# A nanobody against a cold-shock protein

The target is a cold-shock protein from Pseudomonadota.

Target sequence: MFAGIEPEPVIEEEPVDQQPQSDKPVGANNGVVKWFSTDKGYGFIQDDDGSEVFVHFRSIVGEGRRILREGQNVTFDVVTSDKGPQADNVRGA

Starting nanobody, numbered sequentially along the chain: QVKLEESGGGLVQAGGSLRLSCAASGSFSDGDLMGWFRQAPGKEREFVADILVFVDITYYADSVKGRFTIYRDNYKNTVYLQMNSLKPEDTAVYYCNAFNFDKDASYWGQGTQVTVSS

Structure prediction before any mutation:
């Protein structure tokens, strides 16, 4: 609910998988979602390079309830945060 | 029932700094996610920053990255927004927001005005 108020939809009712919600290019990192908790709003991506990266739900490209599923392939960027590396610009691959 | 009390707004010159505070009280002991939104006249309310309280994972809107820092006090149910290098376009009413994922419930403060003059 709270997360769904802030970004306004660019496109209304397309039935497709994902709407392009960002001007950023597709991220250079590839990985697999290790887990994601909708009840806690964050998860973990296993980067193909062997490292693990936190994902805040807002880092997922899209609107409303942005969720990932265990085993989902993703592309993303890695950014520095106070708690270590975080994913940004996360998209299904 | 959660009550959110904001403070720290005011008038500041461009390039200046302010720190906003949001204290949560009442029956809500912990928000899972606490943060800030802002609304300028004639514009929609927009996300500024938030923090996942239990893990201290933060997220910032692109327009404020590198200038604003959100953090919390470990011993108080209070979240702060340190706003540096303020610009006239940061002028808005700033609203504290708390969200509980289990209850799917959102709580809002009354808002505090921030005005950045040229």
């Amino acid at each position: 609910m709270f997360a769904g108020i802030e970004p306004e939809p660019v496109i209304e009712e397309e039935p497709v998988d994902q709407q392009p919600q960002s001007d950023k290019p597709v991220g250079a990192n590839n990985g697999v979602v290790k887990w994601f908790s909708t009840d806690k709003g964050y998860g973990f991506i296993q980067d193909d390079d062997g490292s693990e990266v936190f994902v805040h739900f807002r880092s997922i490209v899209g609107e409303g309830r942005r969720i990932l599923r265990e085993g989902q392939n993703v592309t993303f960027d890695v950014v520095t945060s106070d708690k270590g590396p975080q994913a940004d610009n996360v998209r299904g691959a | 029932q959660v009550k959110l009390e904001e403070s720290g707004g005011g008038l500041v010159q461009a390039g200046g700094s302010l720190r906003l505070s949001c204290a949560a009280s009442g029956s809500f002991s912990d928000g899972d996610l606490m943060g800030w939104f802002r609304q300028a006249p004639g514009k929609e309310r927009e996300f500024v920053a938030d923090i996942l309280v239990f893990v201290d994972i933060t997220y910032y809107a692109d327009s404020v990255k590198g200038r604003f820092t959100i953090y919390r006090d470990n011993y108080k149910n209070t979240v702060y927004l340190q706003m540096n290098s303020l610009k006239p376009e940061d002028t808005a009413v700033y609203y504290c927001n708390a969200f509980n994922f289990d209850k799917d419930a959102s709580y809002w403060g009354q808002g505090t005005q921030v005005t950045v003059s040229s």

All structures and binding effects here are computed rather than measured, and may be mistaken.

## 1. L33A and D104S

For variant L33A/D104S, predicted affinity is similar to that of the starting nanobody, which remains the parent sequence. In CDR1, alanine still reaches target F57, while in CDR3 serine gives up a marginal contact with target M1 and R65. The pose shifts and binder L52 also meets F57, perhaps compensating for the smaller side chain.

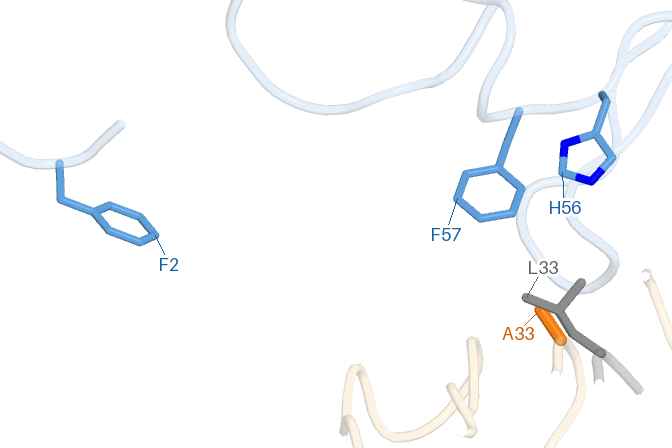
L33A near target F2, H56 and F57, with the old side chain gray, the new one orange and target residues blue. Each close-up shows one of several predicted models, with close polar atoms joined by dashes; the discussion ignores those that don't recur across predictions.

## 2. D102H

All told, the D102H variant is predicted to bind more strongly and becomes the parent sequence. The CDR3 aspartate sat close to target D39, negative beside negative. Histidine only grazes D39, so relief of repulsion is the likely benefit.

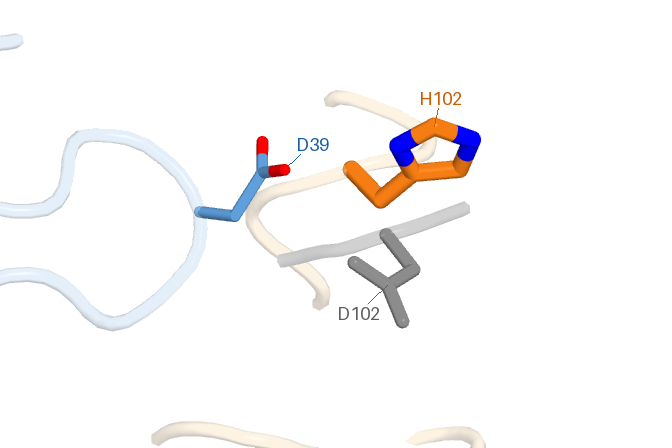
D102H beside target D39.

## 3. V55I

The V55I variant's predicted affinity probably sinks below that of the parent sequence. This CDR2 residue keeps target Y42 and adds F54 and a backbone hydrogen bond to K83. However, binder I57 loses target Y42 and H56, and binder L52 loses target G41, suggesting that the extra bulk displaces its neighbors.

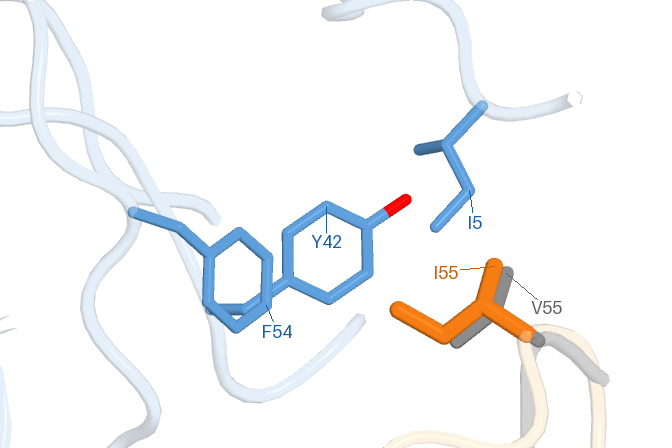
V55I near target I5, Y42 and F54, with the old binder overlaid on the new pose.

## 4. I57L

For variant I57L, predicted affinity is about the same, and the parent sequence stands. Leucine in this CDR2 position covers target Y42, F54 and H56 as isoleucine did, and also reaches Q86. The aromatic surface seems indifferent to where the chain branches.

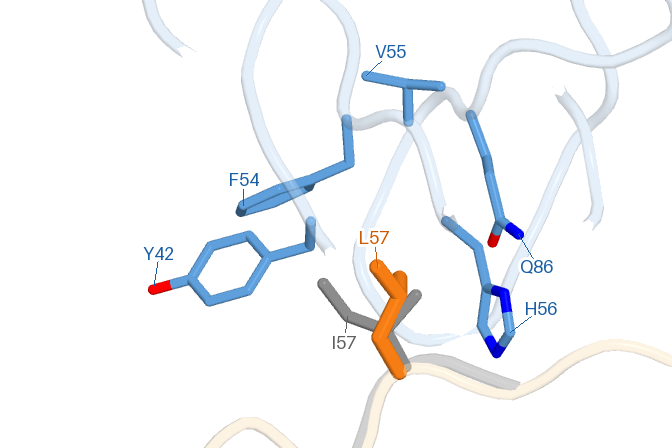
I57L among target Y42, F54, H56 and Q86.

## 5. L52I and I57R

All told, the L52I/I57R variant is predicted to bind far more strongly, and both edits carry forward. In a shifted pose, binder I52 keeps target Y42 and H56 and trades G41 for F54. Binder R57 lies against target F54 and K83, hydrogen bonding to Q86 and the backbone of K83 and G84. Binder D30 also gains a salt bridge to target K40.

Arginine combines a greasy stem with a hydrogen-donating tip, which plausibly suits an aromatic patch bordered by polar groups. Neither edit is tested alone, so the credit is shared.

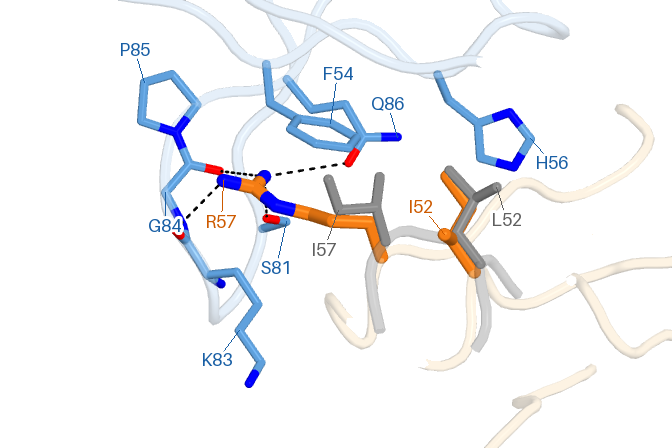
I57R and L52I near target F54, H56, K83, G84 and Q86.

## 6. G31S and D50N

The G31S/D50N variant's predicted affinity probably falls far below that of the parent sequence, and no reliable complex emerges. In CDR1, G31 only brushed target D39 and K40. In CDR2, D50 made a hydrogen bond to target H56 and a salt bridge to R58. Neutral asparagine cannot form that bridge, a plausible cause, although the serine may contribute.

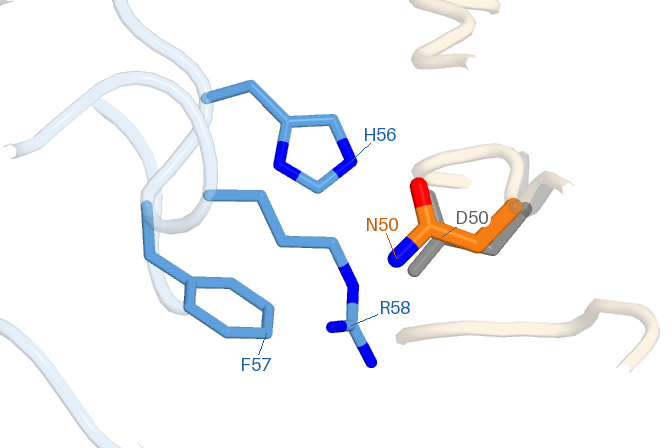
D50N modelled on the earlier pose, beside target H56, F57 and R58.

## 7. D50E

For variant D50E, predicted affinity is much lower. Glutamate preserves the salt bridge to target R58 but loses the hydrogen bond to H56. The pose shifts, separating binder F47 from target R58 and binder I52 from target Y42. Charge alone appears insufficient, and aspartate's shorter reach probably matters.

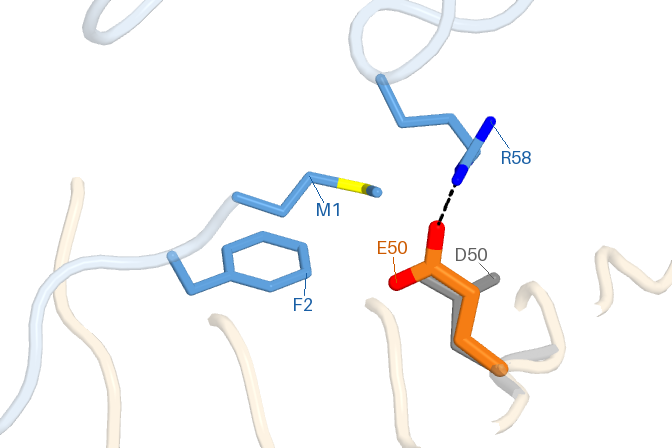
D50E near target M1, F2 and R58, with the old binder overlaid on the new pose.

## 8. L33I and A105V

All told, the L33I/A105V variant is expected to bind more strongly and becomes the parent sequence. Binder I33 touches target F57 as leucine did, and CDR3 position 105 has no lasting target contact before or after. Elsewhere, binder F101 gains target F36 and D39, while binder D30 lets go of target K40 and Y42. The edits may help seat CDR3, but their own contacts do not explain the gain.

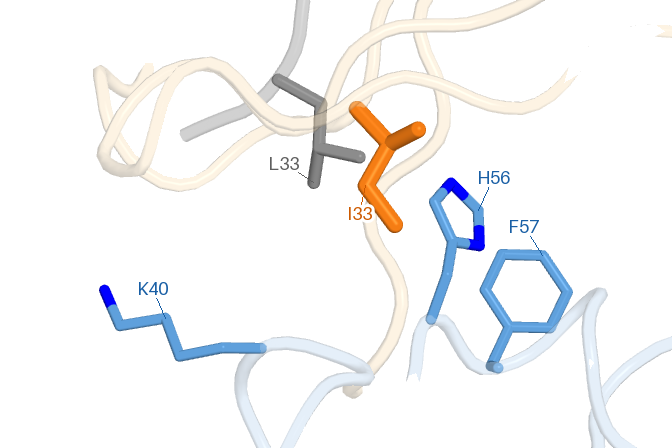
L33I near target K40, H56 and F57.

## 9. H102K

The H102K variant's predicted affinity probably stays level with the parent sequence, which is retained. By now binder H102 hydrogen bonds to target D39. Lysine also rests against D39, bonding backbone to backbone without a salt bridge. This fits the idea that removing negative charge matters more here than adding positive charge.

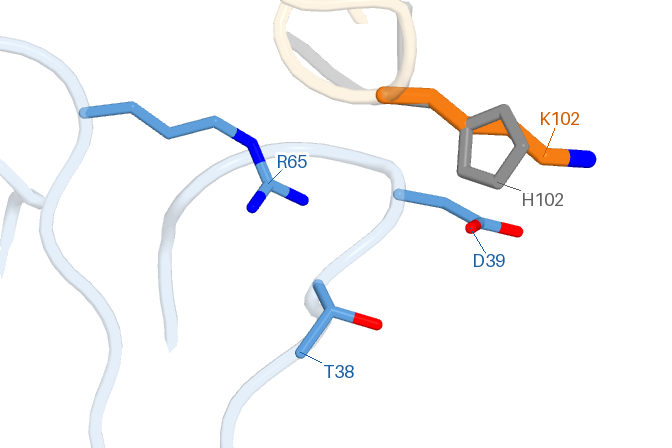
H102K near target T38, D39 and R65.

## 10. F101R

For variant F101R, predicted affinity is far lower, and the binder finds no dependable placement. The CDR3 phenylalanine nestled among target F36, T38, D39, K40, G41, F57, R65 and I67. Arginine probably fills this partly hydrophobic pocket poorly, and would bring positive charge near K40 and R65.

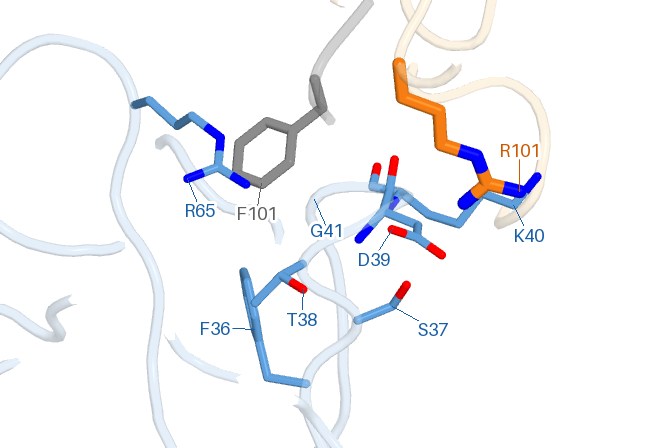
F101R modelled on the earlier pose, among target F36, D39, K40 and R65.

## 11. V55P and F99M

All told, the V55P/F99M variant is predicted to bind far more weakly. Proline retains valine's contacts with target Y42 and F54, and methionine in CDR3 retains phenylalanine's with target F57. Binder D56 slips off target K83, and binder F101 off target F36. Proline may constrain CDR2, or methionine may fit less snugly, but the contacts hardly account for so large a drop.

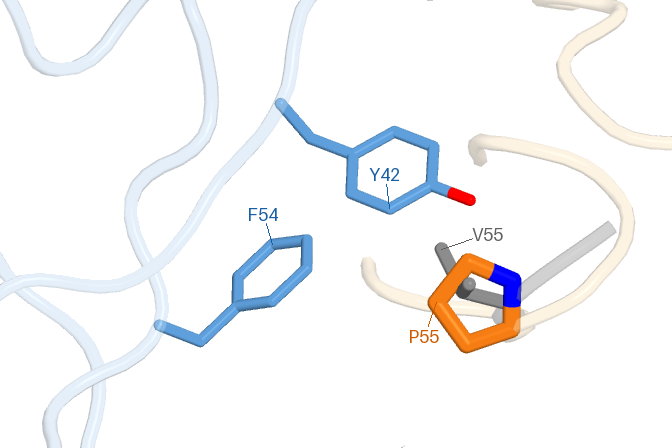
V55P against target Y42 and F54.

## 12. I33T and Y59R

The I33T/Y59R variant's predicted affinity probably sinks far below that of the parent sequence. Threonine leaves target F57 to hydrogen bond with R58. In CDR2, Y59 lay along target H56, R58, S59 and D88, hydrogen bonding to D88. Its replacement keeps only R58, bonding to the backbone but placing like charges together. Binder D50 loses its bond to target H56, and binder K65 its salt bridge to target D88. Either edit could start this unravelling.

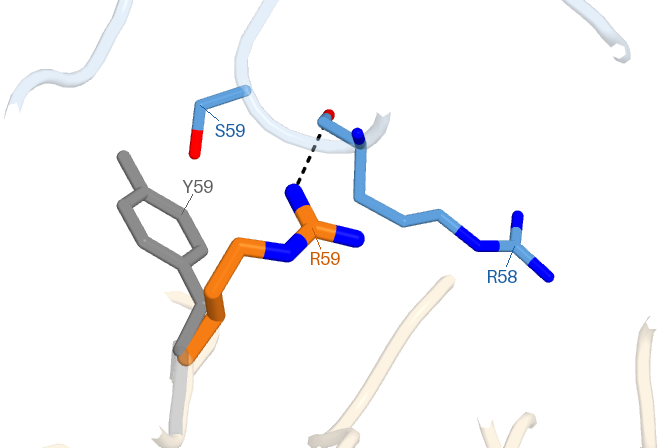
Y59R near target R58 and S59, with the old binder overlaid on the new pose.

## 13. R57L and F101R

For variant R57L/F101R, predicted affinity is lower. Binder L57 covers the target's aromatic patch but forfeits arginine's hydrogen bonds to target S81, K83 and Q86. In a shifted pose, binder R101 forms a salt bridge with target E14, yet loses F36 and I67 and sits near positive R65. The decline is milder than with F101R alone, for reasons the contacts leave unclear.

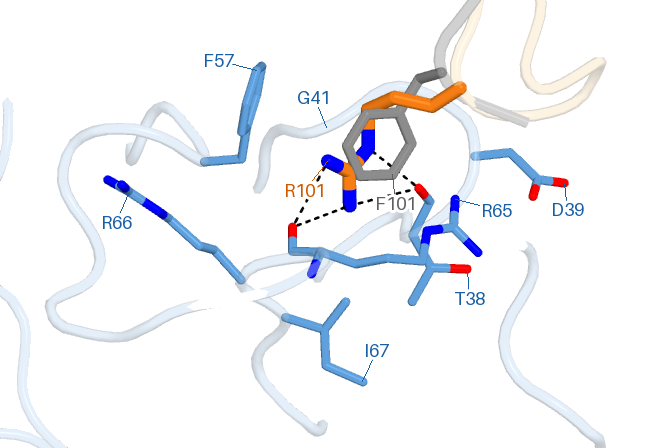
F101R near target D39, F57 and R65, with the old binder overlaid on the new pose.

## 14. V55F

All told, the V55F variant is predicted to bind more weakly. The ring meets the same target residues as valine, Y42 and F54, while binder D56 no longer rests against target K83 and binder F101 leaves target F36. As with V55I, a larger side chain seems to cost contacts elsewhere.

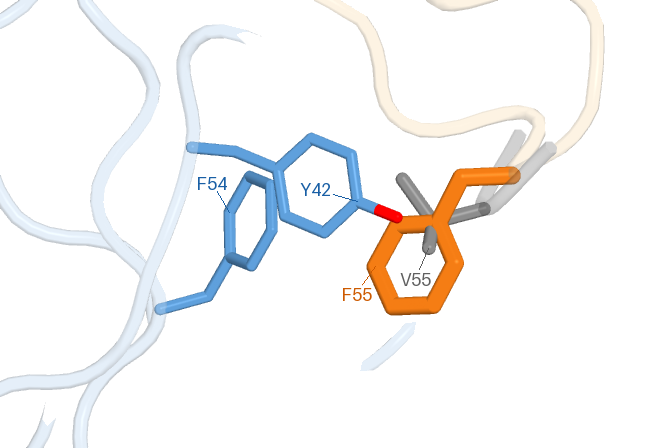
V55F against target Y42 and F54.

## 15. I52M and F101N

The I52M/F101N variant's predicted affinity probably drops below that of the parent sequence. As the pose shifts, methionine spreads beyond target Y42 and H56 to G41, F54 and F57. Asparagine replaces the ring's broad contact with just a hydrogen bond to the backbone of target T38. The vacated pocket is a likely cost, though methionine's effect cannot be separated.

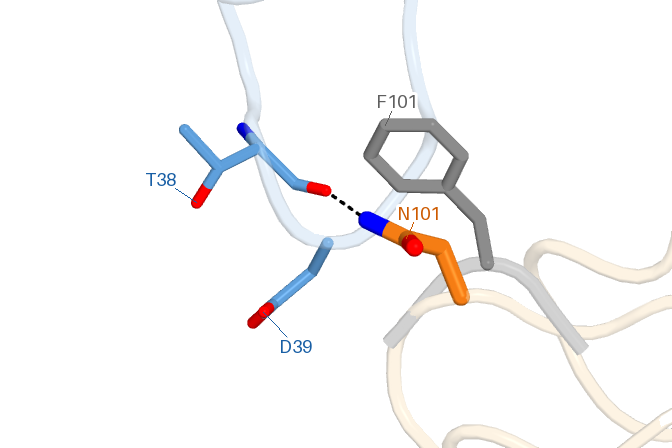
F101N near target T38 and D39, with the old binder overlaid on the new pose.

## 16. R57M and F101R

For variant R57M/F101R, predicted affinity is much lower, with no credible binding arrangement. Methionine cannot reproduce the hydrogen bonds of binder R57, and the ring at 101 is gone again. F101R alone fares as poorly, so little can be inferred about methionine.

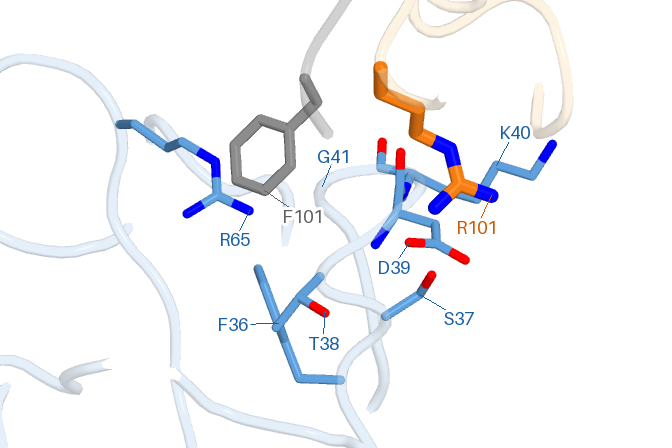
F101R modelled on the earlier pose, near target F36, T38, G41 and R65.

## 17. I52K and F101L

All told, the I52K/F101L variant is predicted to bind far more weakly, and it docks differently. Lysine abandons target Y42 and H56 for a salt bridge with D88, while leucine leaves the pocket for target V79, Q86 and D88. Placing charge on the aromatic patch and shrinking the pocket residue could each undermine the earlier pose.

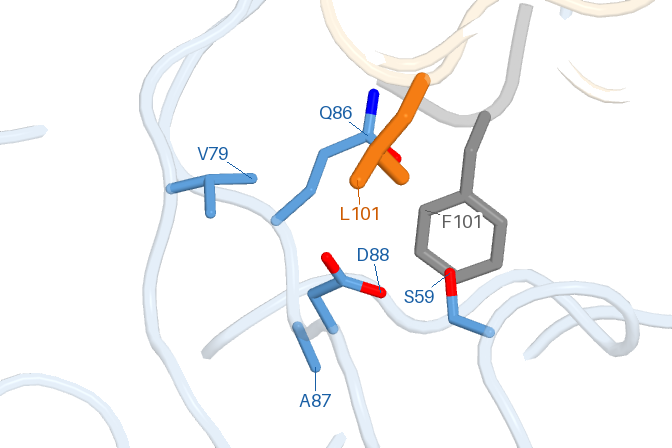
F101L near target V79, Q86 and D88, with the old binder overlaid on the new pose.

## What this target wants from a binder

The best design is the eighth, carrying L33I, L52I, I57R, D102H and A105V. Its modelled interface is confident, and it is predicted to bind far more strongly than the starting nanobody.

Final sequence: QVKLEESGGGLVQAGGSLRLSCAASGSFSDGDIMGWFRQAPGKEREFVADIIVFVDRTYYADSVKGRFTIYRDNYKNTVYLQMNSLKPEDTAVYYCNAFNFHKDVSYWGQGTQVTVSS

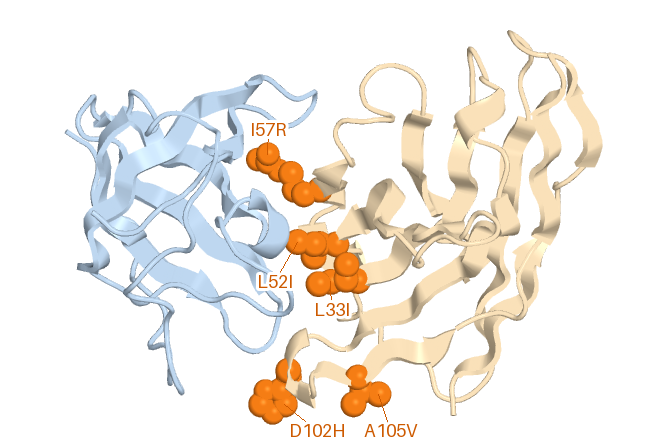
The final complex, with the target pale blue, the binder pale orange and side chains that differ from the start as orange spheres.

The predictions favor hydrophobic cover for the target's exposed rings: binder I52 and a compact V55 over target Y42, F54 and H56, and binder I33 and F99 against target F57. In the pocket between target F36 and R65, they favor phenylalanine at binder position 101, since every design replacing it fares worse.

Around these sit closely matched polar partners. The models favor binder D50 for target H56 and R58, and binder Y59 reaching target D88. They also favor binder R57, introduced with I52, bonding to the target's S81–Q86 stretch. Near target D39, histidine or lysine serves at binder position 102.

The predictions argue against negative charge at 102, extra bulk at 55, a longer acid at 50 and arginine at 101. A new salt bridge is no guarantee of improvement, as several designs gain one while losing established contacts and are predicted to bind more weakly.